# Recognition of a DUF4440 protein by a nanobody

The target was a DUF4440 domain-containing protein from Pseudomonadota, possibly represented here by a single domain. The site in question combined helices, strands and loops, with aromatic and aliphatic side chains among polar ones.

Target sequence: MNTTTTPATPIKTEITLWDLEERFWTQGAESARQMTAENAIFVYPYPAGFLQGDAIGQSSDVSQRWRSVVMSERYITRKGGIAVVAYRVSAEREGVPLYTALCTSTYMKDDATWLRLSHQQTPLP

Starting nanobody, 117 residues: QLQLVESGGGLVQAGGSLRLSCTASGSVAVMGWFRQGPGKEREFVASINVPNGKTYYVDSVKGRFTISRDNAKNTLYLQMNSLKSEDTAVYYCAAQESIWFPFFGHWGKGTRVTVSS

Numbering runs sequentially along each chain and follows no antibody scheme. All structures and effects on binding described here were computed, and none was measured in a laboratory.

## The binder's CDR3 loop and its partners in CDR2

Taken on its own, Phe101 to Met, in the third complementarity-determining region (CDR3), appeared neutral for predicted binding. The starting nanobody had no reliable placement on the target, whereas the flexible Met101 lay against target Gln64, Trp66 and Arg93. These contacts brought no evident advantage, and the start remained the running best.

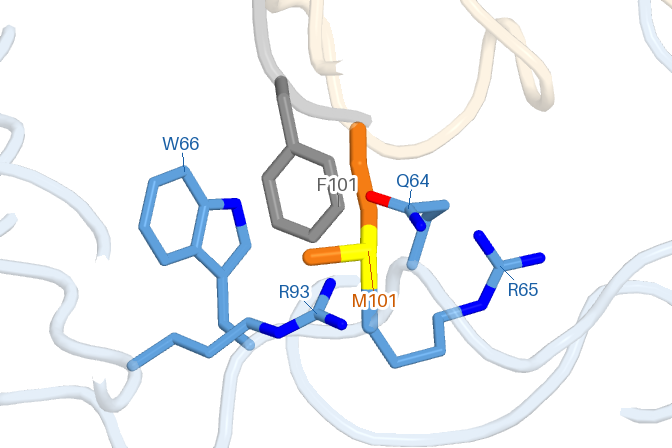
Phe101 to Met beside target Gln64, Arg65, Trp66 and Arg93, with the old side chain gray, the new one orange and target residues blue. These views use one predicted model apiece and draw its polar contacts as dashes; some don't hold up in repeat predictions, and the text doesn't count them.

With Phe101 to Leu, predicted binding came out weaker than for the running best. A branched aliphatic group replaced the aromatic ring, but neither design docked convincingly, so contacts could not explain the difference.

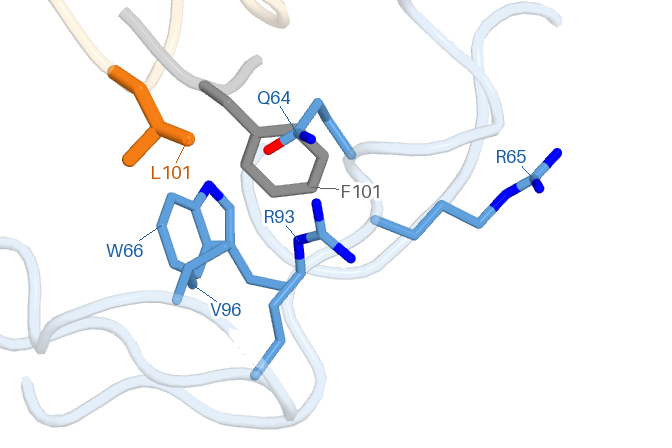
Phe101 to Leu near target Gln64, Trp66, Arg93 and Val96.

Pairing Asn52 to Leu, in CDR2, with Phe101 to Asp weakened the computed affinity. One substitution removed a polar amide and the other put a charge in place of a ring. The placement remained uncertain, and their effects could not be separated.

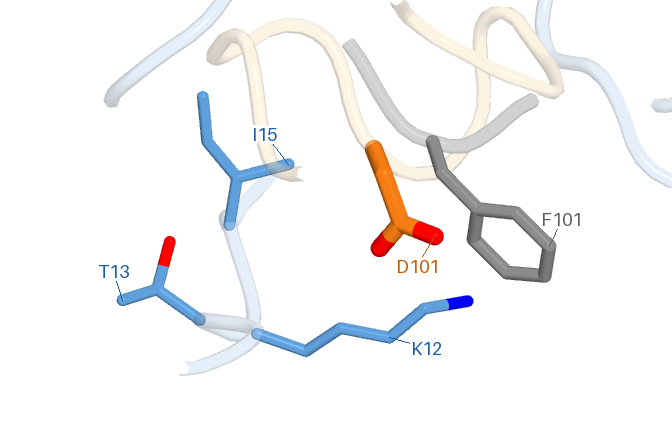
Phe101 to Asp near target Lys12, Thr13 and Ile15, with the old binder laid onto the new pose.

Taken together, Ser98 to Tyr and Phe101 to Trp appeared to disfavor binding in the model. The added aromatic bulk in CDR3 produced no dependable pose, leaving no contacts to interpret.

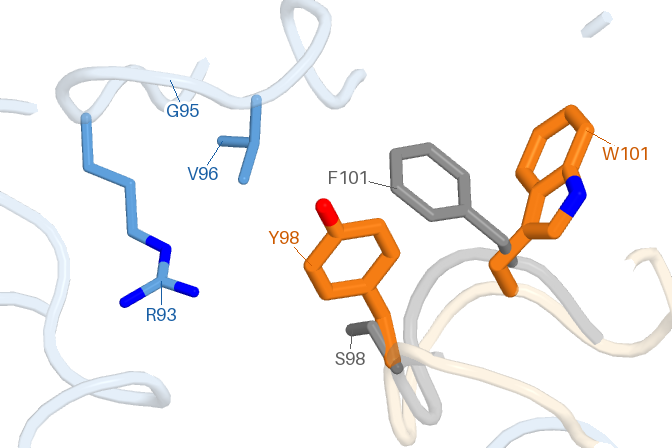
Ser98 to Tyr and Phe101 to Trp with target Arg93, Gly95 and Val96, the old binder superimposed on the new pose.

With Pro51 to Gly and Phe101 to Glu, modelled binding was weaker than for the running best. Glycine allows more backbone freedom and glutamate adds a negative charge, but without a settled complex neither could be blamed.

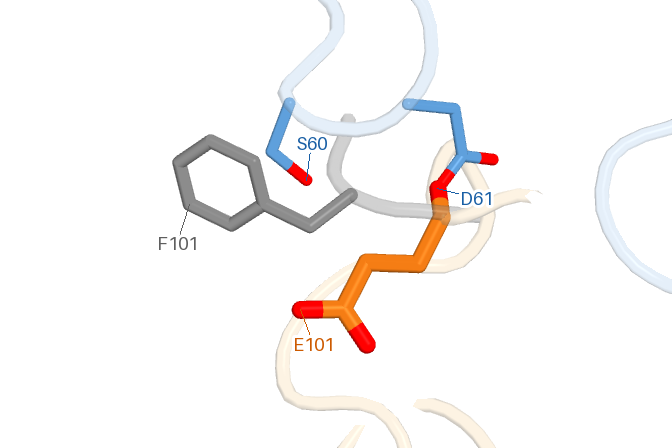
Phe101 to Glu near target Ser60 and Asp61, with the old binder laid onto the new pose.

Gln96 to Ile improved the predicted affinity. Where the glutamine design had lacked a defined pose, Ile96, at the base of CDR3, rested against Ala48 in a target loop. A hydrocarbon side chain probably suited that alanine's methyl group better than a polar amide did. This variant became the running best.

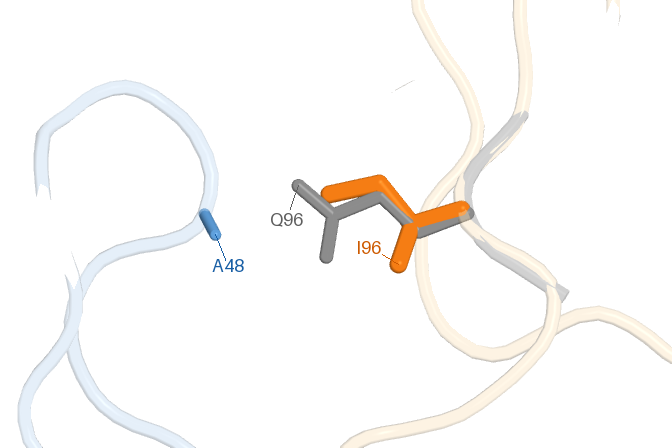
Gln96 to Ile beside target Ala48, with the old binder superimposed on the new pose.

Introduced together, Ile96 to Phe and Phe101 to Trp appeared to favor predicted binding strongly. Phe96 kept the contact with target Ala48. Phe101 had lain against target Gln64, Arg65, Trp66 and Arg93, whereas Trp101 met target Trp66, Val96 and Tyr99, a less polar setting that plausibly suited its broad indole ring.

The pose also shifted. Binder Val28 gained a hydrogen bond between its backbone and that of target Gln58, while binder Val30 and Val50 reached target Leu51 and Gln58, respectively. Binder Ile99 left target Leu51, and binder Phe103 left target Trp66. Neither substitution could be credited alone, and both were carried forward in the new running best.

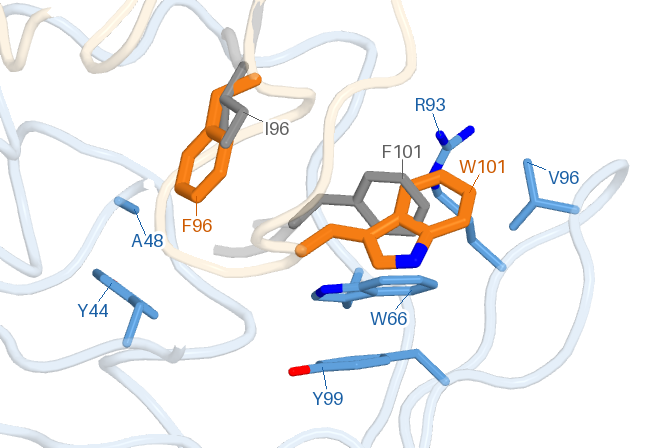
Ile96 to Phe and Phe101 to Trp with target Ala48, Trp66, Val96 and Tyr99, the old binder laid onto the new pose.

## The target's aromatic helix and strand residues

With Asn52 to Val and Trp100 to Met, computed binding came out far weaker than for the running best. Asn52 had hydrogen-bonded to the backbone of target Phe50, while valine, with no polar group, only grazed target Gln52. Met100 kept the packing against target Phe24 and Trp25 and the bond from its own backbone to target Trp66. It lost tryptophan's contact with target Ala29 and its hydrogen bond to the Phe24 backbone.

Binder Val28 and Val50 also parted from target Gln58, and binder Asn49 lost its bond to target Ala48. Removing hydrogen-bonding side chains from both loops was a likely cause, although the share of each was unknown.

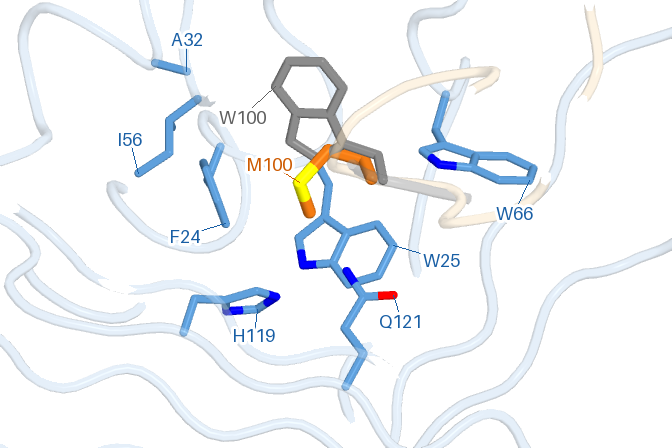
Trp100 to Met among target Phe24, Trp25, Ala32 and Trp66.

Ile99 to Thr greatly weakened the predicted affinity. Isoleucine had nestled against target Phe42 and Ile56 while its backbone hydrogen-bonded to target Tyr44 and Gln121. With threonine, also branched but smaller and polar, the binder could no longer be placed reliably. The nonpolar packing may have held the backbone in position for those bonds.

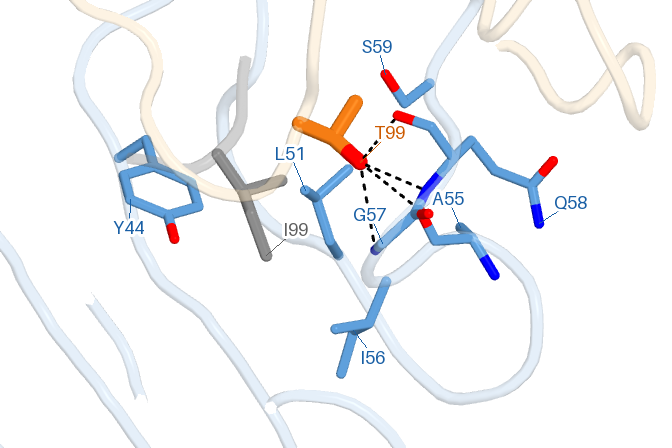
Ile99 to Thr near target Tyr44, Leu51, Ala55 and Ile56.

## The target segment from Pro47 to Ser59

Taken on its own, binder Pro51 to Lys appeared to disfavor modelled binding sharply. Proline had fitted against target Gly53, Asp54, Ala55 and Gln58, where a loop enters a helix, and the lysine variant had no trustworthy pose. Despite the nearby aspartate, a long, charged side chain seemed ill suited to this close approach.

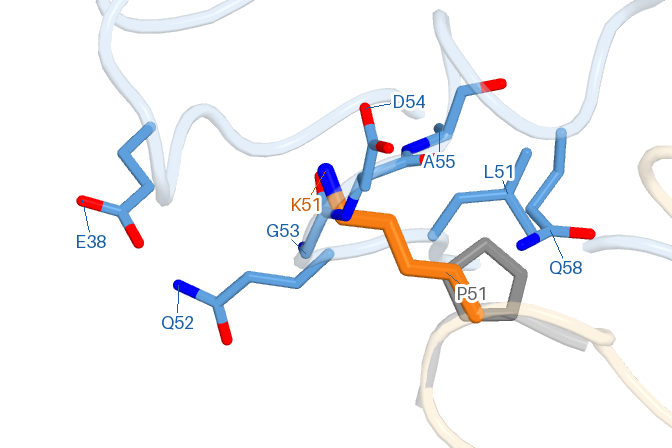
Pro51 to Lys near target Gly53, Asp54, Ala55 and Gln58, with the variant laid onto the earlier pose.

With binder Ser47 to Asp, predicted binding fell far below that of the running best. Serine had only brushed target Pro47, yet the aspartate variant lacked a defined placement. So slight a contact did not explain the loss, though partly burying a carboxylate might have been costly.

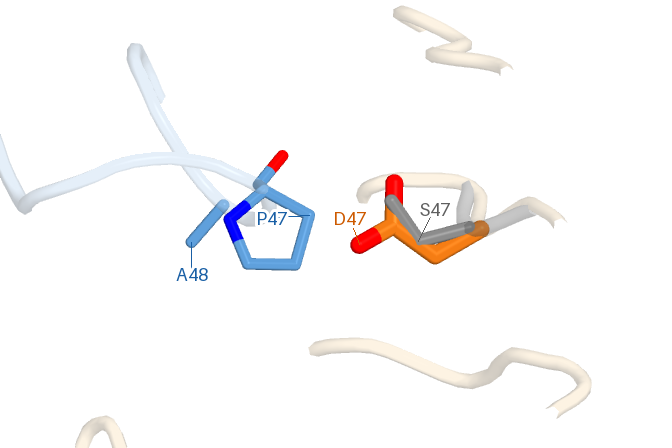
Ser47 to Asp beside target Pro47 and Ala48, with the variant superimposed on the earlier pose.

Combining Ala29 to Leu, in the binder's CDR1, with Pro51 to Gly left the computed affinity about as it was. Leu29 pressed against target Leu51, Ala55, Gln58 and Ser59, which alanine had scarcely reached, while Gly51 held none of proline's contacts steadily. Binder Phe96 gained packing with target Tyr44, and binder Glu97 gained packing and a backbone hydrogen bond with target Ser60. However, binder Val28, Val30 and Asn49 lost their respective links to target Gln58, Leu51 and Ala48. Gains and losses may have cancelled, and the running best was retained.

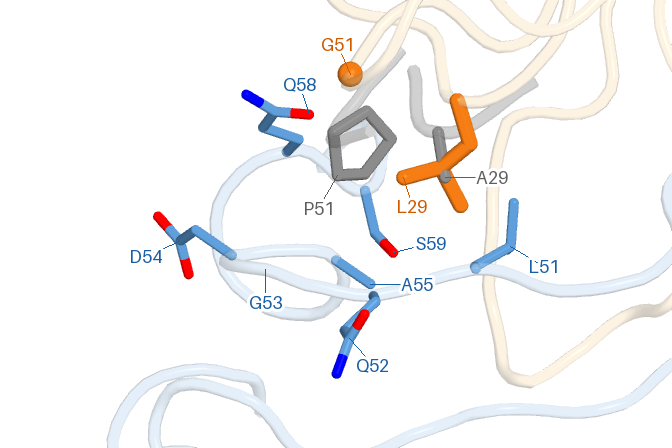
Ala29 to Leu and Pro51 to Gly beside target Leu51, Ala55, Gln58 and Ser59.

By itself, binder Asn49 to Tyr appeared strongly unfavorable for predicted binding. Asparagine had hydrogen-bonded to the backbone of target Ala48 and Phe50 while leaning on target Leu51. Tyrosine gave no dependable pose, perhaps because its large ring could not fit where the compact amide had sat.

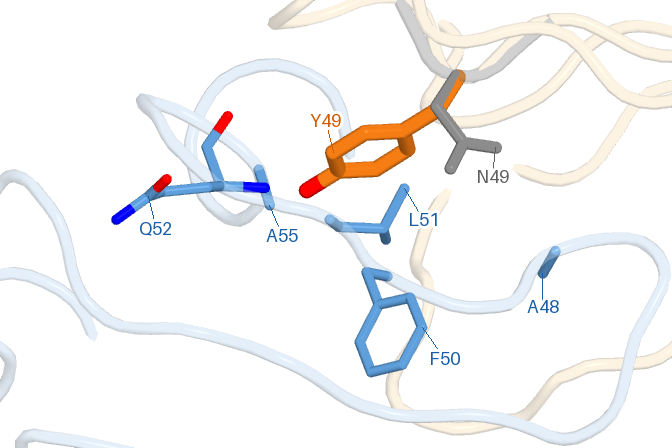
Asn49 to Tyr near target Ala48, Phe50 and Leu51, with the variant laid onto the earlier pose.

With Asn49 to His, modelled binding came out far weaker than for the running best. Histidine preserved the bond to target Ala48 and the contact with target Leu51, but not the bond to target Phe50. The nanobody shifted, moving its Val30 from target Leu51 to Pro47 and bringing its Phe34 against target Tyr46 and Pro47. Its Val28 and Val50 lost their hold on target Gln58. The imidazole apparently reproduced only part of the amide's bonding geometry.

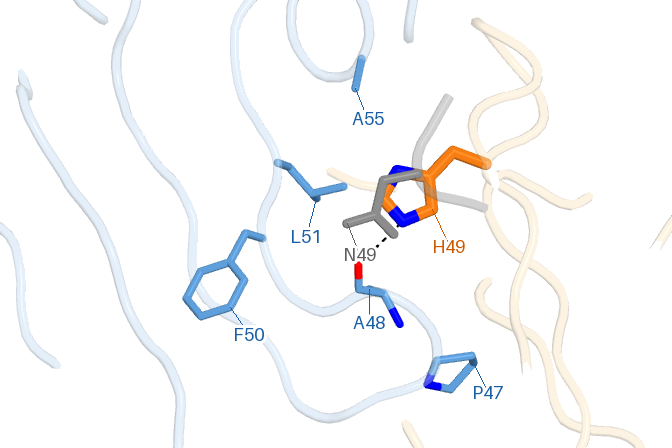
Asn49 to His beside target Pro47, Ala48, Phe50 and Leu51.

Asn49 to Phe greatly weakened the expected affinity. The ring lay against target Leu51 and Ala55 but could make neither of asparagine's hydrogen bonds. The pose shifted, with the same gains and losses elsewhere as for histidine. All three replacements were larger rings, suggesting that this position needed both small size and well-placed polar groups.

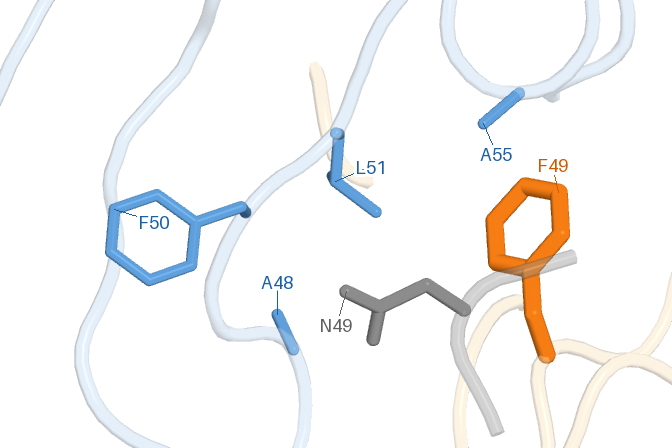
Asn49 to Phe beside target Ala48, Phe50, Leu51 and Ala55.

## The interface as a whole

The best design overall differed from the start by Gln96 to Phe, reached through isoleucine, and Phe101 to Trp. Its predicted binding was far stronger than that of the starting nanobody, and its interface was modelled with confidence.

Final sequence: QLQLVESGGGLVQAGGSLRLSCTASGSVAVMGWFRQGPGKEREFVASINVPNGKTYYVDSVKGRFTISRDNAKNTLYLQMNSLKSEDTAVYYCAAFESIWWPFFGHWGKGTRVTVSS

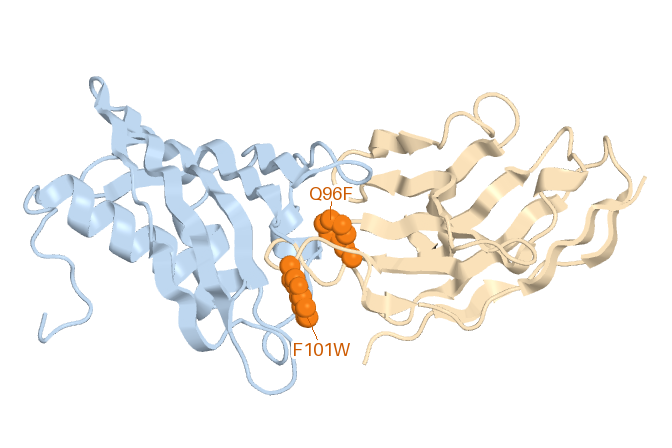
The whole final complex, with the target pale blue, the binder pale orange and the substituted Phe96 and Trp101 side chains as orange spheres.

The predictions favored a largely hydrophobic CDR3. Position 96 suited a nonpolar side chain against target Ala48, best as phenylalanine accompanied by Trp101 against target Trp66, Val96 and Tyr99. Binder Ile99 supplied aliphatic packing on target Phe42 and Ile56, and binder Trp100 combined aromatic packing with a hydrogen bond at target Phe24. Other contacts were never varied: binder Pro102 met target Tyr44, Tyr99 and Gln121, and binder Phe44, Tyr56 and Phe104 gathered around target Pro47.

In CDR2, the predictions favored compact residues, with the amides of Asn49 and Asn52 bonding to the target's loop backbone and Pro51 fitting against the adjoining helix. They argued against rings at binder position 49, aspartate at 47, lysine at 51, threonine at 99, and the joint removal of the hydrogen-bonding side chains at 52 and 100.